Changing a nanobody's interface with glutathione S-transferase

The starting design is a nanobody that sits against an Actinomycetes glutathione S-transferase, making contact through all three CDR loops. Every structure and binding effect described here is computed, not measured.

Target sequence: MSRIYHLAEPADWAAAQRSGAYRISTRGRSLEDEGFIHASDEHQWPVVRRSFYADVAGDLLLLEIDPDLLSHQVIREVGNPETGEEFPHIYGPITPGAVVAVRTIRAPHDGVGQPAAPVG

Starting nanobody: QLQLVESGGGLVQAGGSMRLSCAASGTLYSSRMGWHRQAPGKQRELVARINPFITKYDDSVKGRFTISRDNTKNTVYLQMNSLKVEDTAVYYCAAKFHIMSESPEDIDYWGQGTQVTVSS

Folding the sequences together gives this model.
């Protein structure tokens, strides 16, 4: 129902559009290794960017996904045991047709030296 | 909390079959469960794991063991066929929460274990 989001490296997304399946769970970790693809709700992806993509030199793509268009289950599970915060996990590859919007997210991704996020 | 209770272990002759069960209860749910085993004097090692997308088996048990899950009973099974003396071990039920910063091999919850002894 609600849109879910995934941070992708541009080369991985381009490869997925050619192959028909996106199989990267998070940077450097495959669907086969993790058993699912990490995703985020809209408010969560900025924290994921700063926490796990801080040292990526290039731009990222934010994939906006309609979970109703996915062929595989999306299950919300605890992804932060200290807070109990749940994250959507996609239990299979993402078909490109399920991605309804793509935004470029410009480097740097670490938040260091950046002002507090603008209101809105 | 998540509690894991194993049952079904015991003594079996080589070439025989045995089915282990692991009932999960408590306030937390984990979509990834599995079985590990520890032979005397050895480290605990993966036997099989299951999530909504994929099953994985150690090479030594492929074709002989089958993991399955009944979500209505919140129970995971390990069907063990063609048992060998080297399958003798304490078998532990395991549950993993999917935390982005952790290795997929890091187990969050363990059962108490059930002894499987395969006699020649």
């Amino acid at each position: 129902m609600s849109r879910i989001y995934h941070l992708a490296e541009p080369a991985d997304w381009a490869a997925a559009q050619r192959s028909g399946a996106y199989r990267i769970s998070t940077r450097g970790r495959s669907l086969e290794d993790e058993g699912f693809i990490h995703a985020s709700d809209e408010h969560q992806w900025p924290v994921v960017r700063r926490s796990f993509y801080a040292d990526v030199a290039g731009d990222l793509l934010l994939l906006e996904i309609d979970p109703d268009l996915l062929s595989h289950q999306v299950i919300r599970e605890v992804g932060n045991p200290e807070t109990g915060e749940e994250f959507p996990h996609i239990y299979g590859p993402i078909t490109p047709g399920a991605v309804v919007a793509v935004r470029t997210i410009r480097a740097p991704h670490d938040g260091v030296g950046q002002p507090a996020a603008p209101v809105g | 909390q998540l509690q894991l209770v194993e049952s079904g272990g015991g003594l079996v002759q080589a070439g025989g079959s045995m089915r282990l069960s692991c009932a999960a209860s408590g306030t937390l749910y984990s979509s990834r469960m599995g079985w590990h085993r520890q032979a005397p004097g050895k480290q605990r090692e993966l036997v099989a794991r299951i999530n909504p997308f994929i099953t994985k088996y150690d090479d030594s048990v492929k074709g002989r063991f089958t993991i399955s899950r009944d979500n209505t009973k919140n129970t995971v099974y390990l069907q063990m066929n063609s048992l060998k003396v080297e399958d003798t071990a304490v078998y532990y039920c395991a549950a993993k929460f999917h935390i982005m910063s952790e290795s997929p091999e890091d187990i969050d919850y363990w059962g108490q274990g059930t002894q499987v002894t395969v006699s020649s």

Numbering runs sequentially along each chain, not by an antibody scheme. In the binder's CDR1, S31 hydrogen-bonds to target E77 and Y91. In CDR2, R49 and N51 bond to the target backbone at D33 and G35, while P52 and F53 lie against target Y91 and its surroundings. CDR3 residues 97 to 100 cover target F36, H38, V48, F52, V78, G79 and P81.

Each trial changes the binder and is compared with the reference, the best design so far.

Trial 1 makes S101G and E102S in CDR3. S101 only grazes target F52, and E102 has no stable contact. Computed binding goes up, and this becomes the reference. The S102 backbone now hydrogen-bonds to target R29, although S31 loses its bond to target Y91. Glycine may let the loop turn toward R29, but neither change is tested alone.

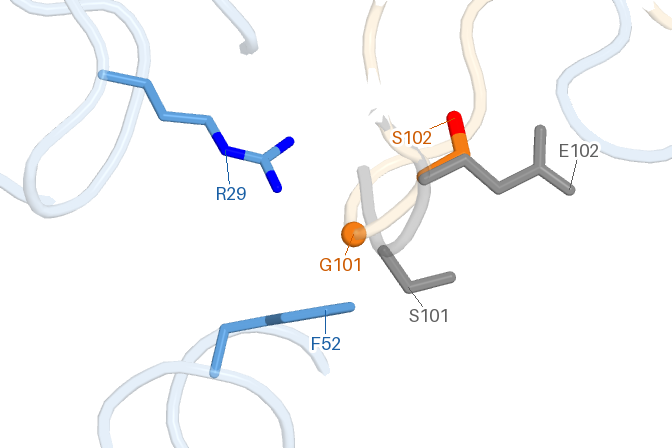
S101G and E102S near target R29 and F52, with old side chains gray, new ones orange and target residues blue. Here and below, any dashes link polar atoms that lie close in one sampled model; the description keeps to bonds found in a majority of the models.

Trial 2 replaces two prolines, with P52S and P104G. P52 rests on target I75 and Y91, while P104 brushes target R29, D33 and E34. The predicted loss is large. S52 gives up I75 and bonds to the target G35 backbone in place of binder N51. Lost nonpolar contact and looser loops could both contribute.

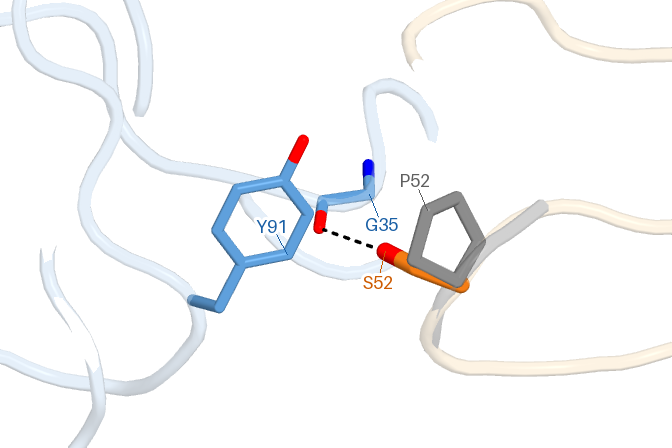
P52S with target G35 and Y91, the old binder overlaid on the new pose.

Trial 3 combines S31T and F53I. S31 bonds to target E77, and the F53 ring nestles among target L31, H72, Y91, G92 and P93. The pair comes out far behind in the prediction. No reliable pose emerges, so contacts cannot explain why.

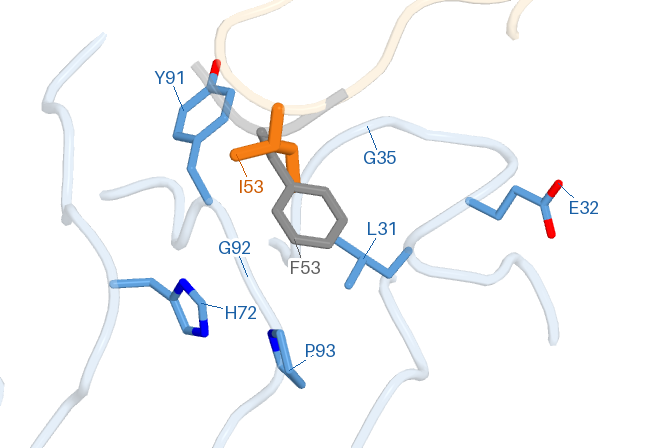
F53I with target L31, H72, Y91 and P93.

Trial 4 pairs F53I with S102T, changing the same ring and the residue whose backbone bonds to target R29. Predicted affinity decreases sharply. T102 keeps that bond, but I53 touches only target L31, E32 and G35. A short, branched side chain probably cannot span the patch as phenylalanine does.

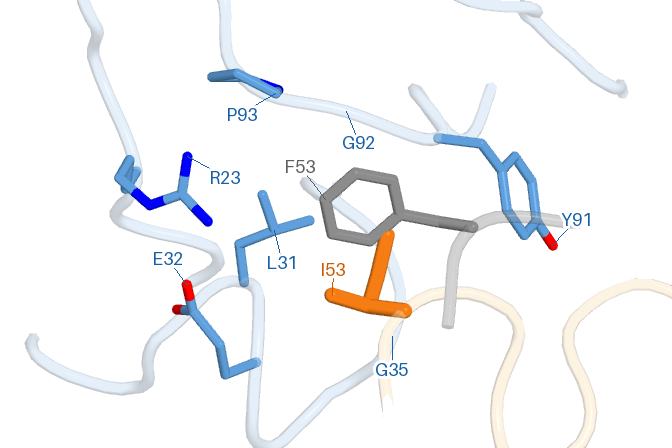
F53I with target L31, E32, G35 and Y91.

Trial 5 tests F53V alone, at the position facing target L31 and Y91. It is predicted to be very harmful. The pose is uncertain, but a single change with this effect suggests that the ring's broad contact anchors the interface.

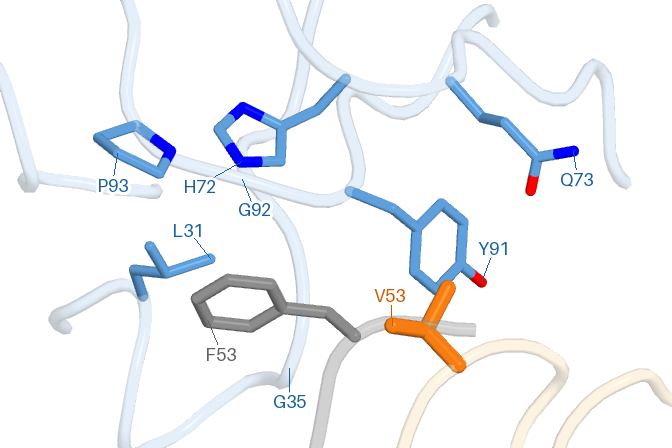
F53V with target L31, H72, Y91 and P93.

Trial 6 makes I54S and I99V. I54 skims target E32 and G35, and I99 leans on target N80 and P81. Computed binding goes down steeply. S54 gains a hydrogen bond to the E32 backbone, while V99 keeps only P81. The new bond may not repay the loss of nonpolar surface.

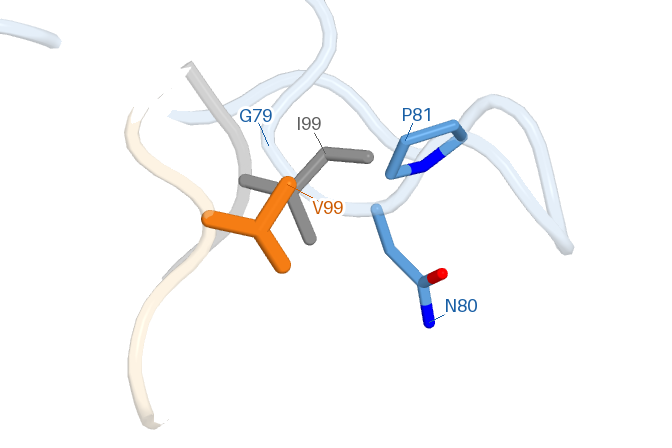
I99V with target G79, N80 and P81.

Trial 7 introduces R49G and F53R. R49 now just grazes target D33, while F53 covers the patch around target Y91. The result is a large predicted loss, with no dependable pose. Putting a charge on that largely nonpolar patch is one plausible cost.

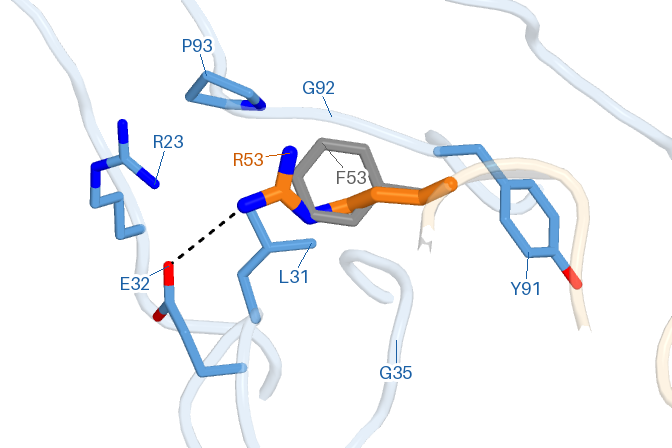
F53R with target R23, L31, E32 and Y91.

Trial 8 tries I54L, at the light contact with target E32 and G35. It is predicted to be harmless but no better, so the reference stays. L54 settles against G35, suggesting that this edge accepts either hydrophobic shape.

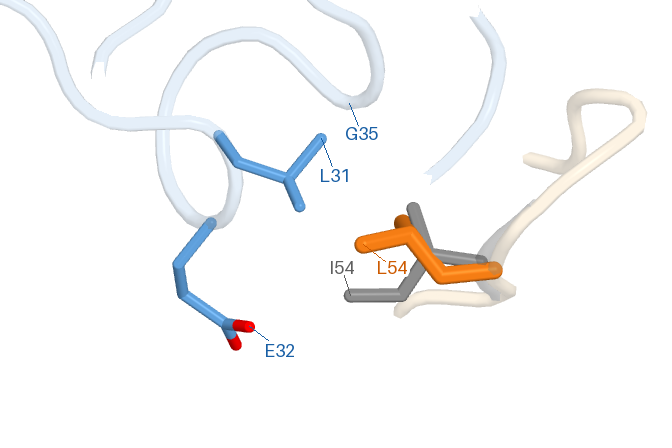
I54L with target L31, E32 and G35.

Trial 9 makes K56H and S102D. K56 has no lasting partner, and S102 holds the backbone bond to target R29. Predicted affinity decreases greatly. Aspartate near arginine sounds attractive, but the binder cannot be placed reliably, and the cause remains unclear.

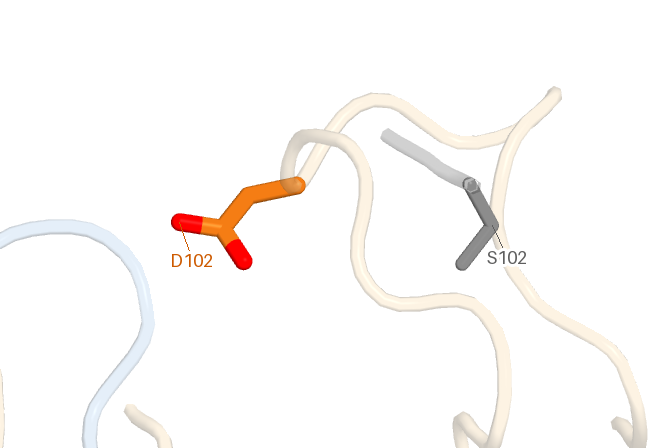
S102D overlaid on the earlier design's pose, with no target residue close enough to draw.

Trial 10 joins F53M, at the patch around target Y91, with I54L, beside target E32 and G35. The variant falls far behind in the prediction. M53 reaches target L31, G35 and Y91 but misses H72, G92 and P93, and L54 makes no stable contact. Since I54L alone is neutral, losing the flat ring is the likely cause.

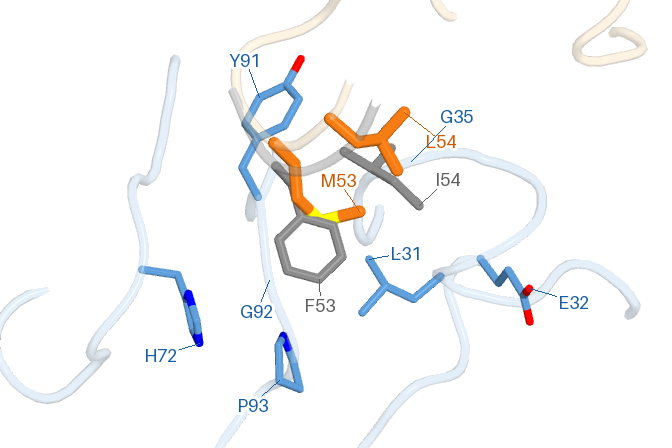
F53M and I54L with target L31, G35, H72 and Y91.

Trial 11 makes S31P and P52R, replacing the residues that bond to target E77 and rest on target I75 and Y91, respectively. Computed binding goes down a long way. R52 forms a salt bridge with E77, but binder F53 loses target L31, H72 and G92. The bulky arginine may unseat the neighbouring ring.

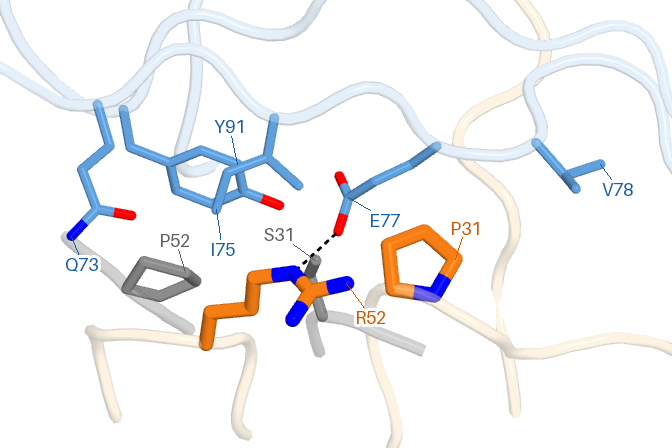
P52R and S31P with target I75, E77 and Y91.

Trial 12 changes only the proline on target I75 and Y91, with P52M. This is predicted to be very harmful. There is no trustworthy pose to inspect, though proline's compactness or its hold on the backbone may be what is missing.

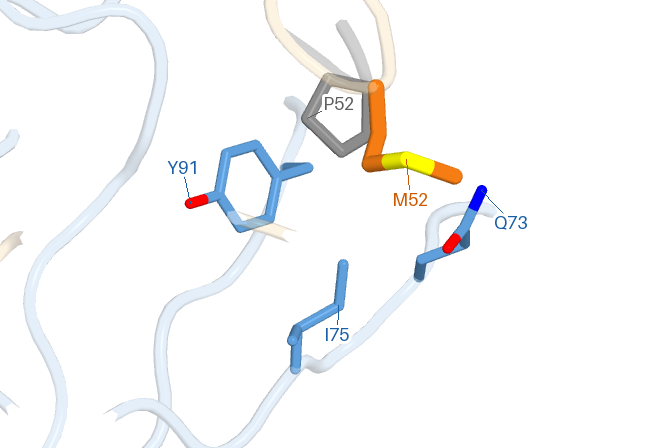
P52M overlaid on the earlier design's pose, with target Q73, I75 and Y91.

Trial 13 combines F53L and G101V. F53 lies in its patch by target Y91, and G101 lightly touches target R29 and F52. A large predicted loss follows, and the pose is unresolved. Removing the ring fits the earlier pattern, but valine might also strain CDR3.

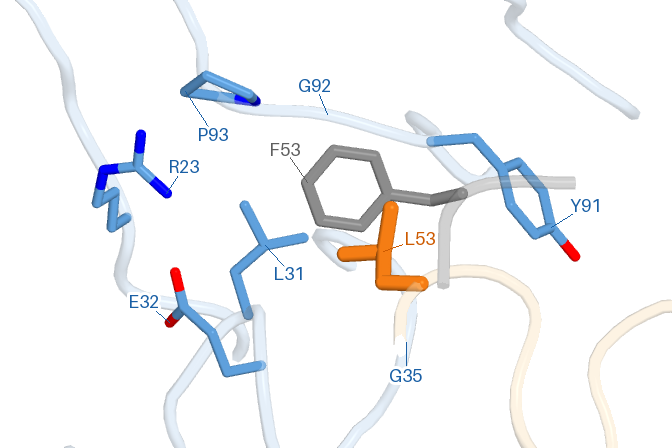
F53L with target L31, Y91, G92 and P93.

Trial 14 makes P52L and S102D, at the contact with target I75 and Y91 and the bond to target R29. Predicted affinity decreases markedly. L52 holds neither of proline's partners, and D102 merely brushes target R29 and F52. Either lost interaction could be responsible.

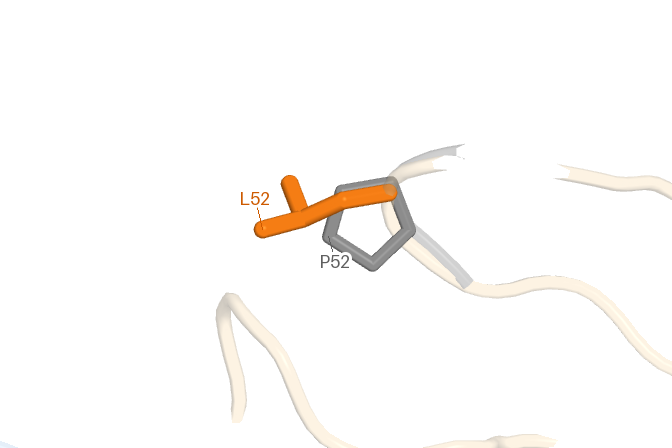
P52L with the old binder overlaid on the new pose and no target residue close enough to draw.

Trial 15 tests S31P alone, replacing the serine that bonds to target E77. It is predicted to be helpful and becomes the reference. P31 presses against E77, binder N51 adds contact with target G35, and binder K56 forms a salt bridge with target D33. Proline may steady CDR1, and the result points to P52R as the problem in trial 11.

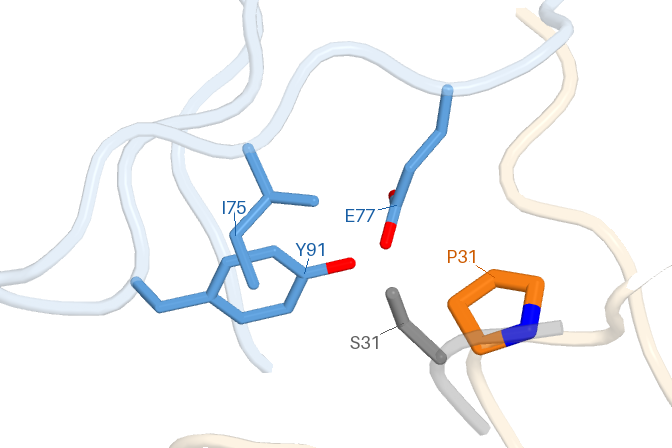
S31P with target I75, E77 and Y91.

Trial 16 makes I99V and M100Y. I99 touches target P81, and M100 sits against target H38, V48 and F52. The pair comes out ahead in the prediction and is carried forward. V99 shifts to target G79, while Y100 keeps methionine's partners. An aromatic ring may fill that site better, although the two changes are not separated.

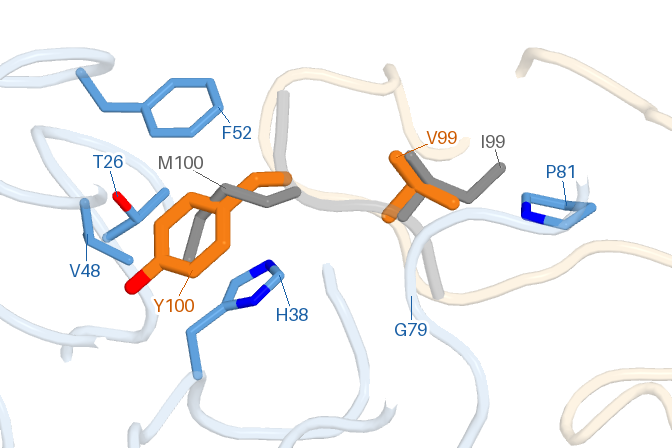
M100Y and I99V with target H38, V48, F52, G79 and P81.

Trial 17 introduces K56Y and F97I. In this reference, K56 only skims target E32 and F97 rests on target P81. Computed binding goes down sharply. Y56 finds no stable partner, I97 just grazes target V78, and binder V99 loses target G79. CDR3 probably loosens its hold on this stretch.

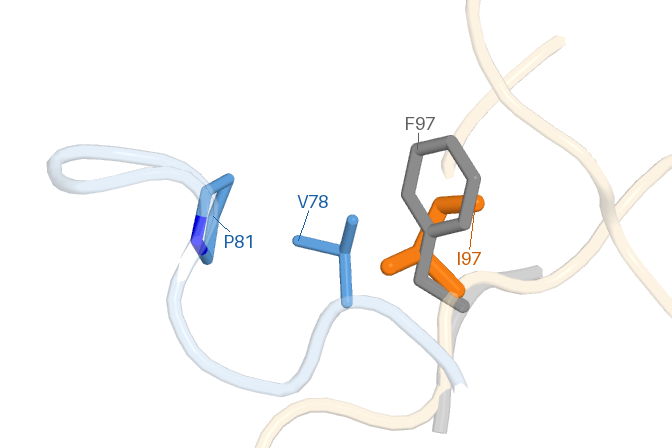
F97I with target V78 and P81.

Trial 18 makes R32H in CDR1, where arginine has no persistent target contact. The predicted loss is large. H32 touches target F36 and Y91 and hydrogen-bonds to target E77 and Y91, while binder H98 loses its packing against Y91. The histidines may compete for space, but the contacts, mostly gains, do not readily explain the result.

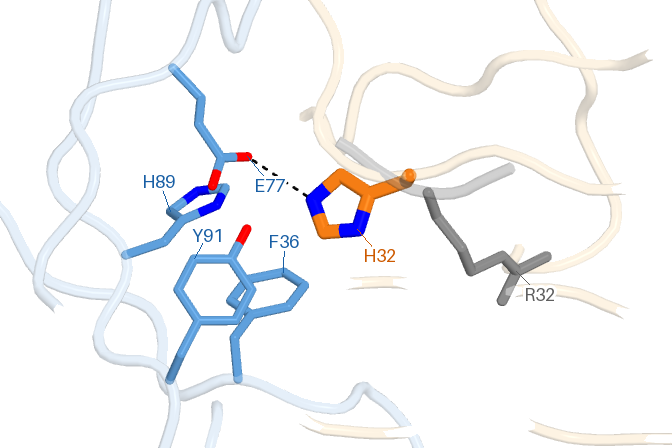
R32H with target F36, E77, H89 and Y91.

The best design is the one from trial 16, carrying S31P, I99V, M100Y, S101G and E102S. It comes out far ahead of the start in the prediction, with a confidently modelled interface.

Final nanobody: QLQLVESGGGLVQAGGSMRLSCAASGTLYSPRMGWHRQAPGKQRELVARINPFITKYDDSVKGRFTISRDNTKNTVYLQMNSLKVEDTAVYYCAAKFHVYGSSPEDIDYWGQGTQVTVSS

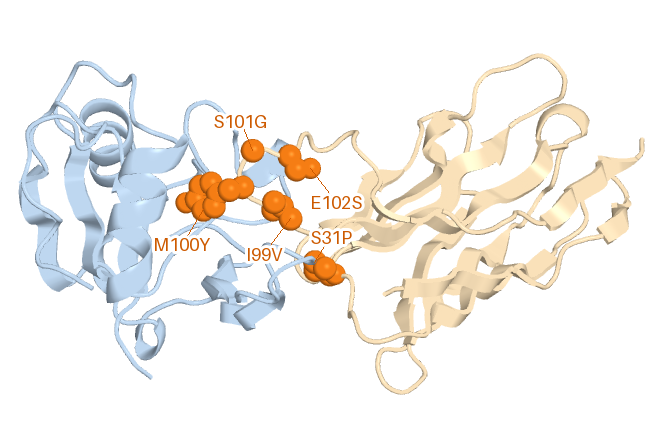
The final complex, with the target pale blue, the binder pale orange and side chains that differ from the start as orange spheres.

Against this target, the predictions favor a CDR2 with compact, rigid P52 on target I75 and Y91, aromatic F53 across target L31, H72 and Y91 to P93, and polar N51 bonding to the target G35 backbone. Binder position 54 accepts isoleucine or leucine. In CDR1 they favor P31 against target E77, with R32 retained.

In CDR3 they favor the combination of V99 on target G79 and aromatic Y100 on target H38, V48 and F52, followed by the small G101 and S102 pair with its backbone bond to target R29. Binder F97 on target P81, H98 on target F36 and Y91, and P104 on target D33 and E34 complete the interface.

The predictions argue most strongly against replacing binder P52 or F53, since every such variant falls far behind. They also disfavor R32H and, less certainly because other changes accompany them, I54S, F97I and S102D. An added hydrogen bond or salt bridge is not expected to make up for disturbed packing around target Y91.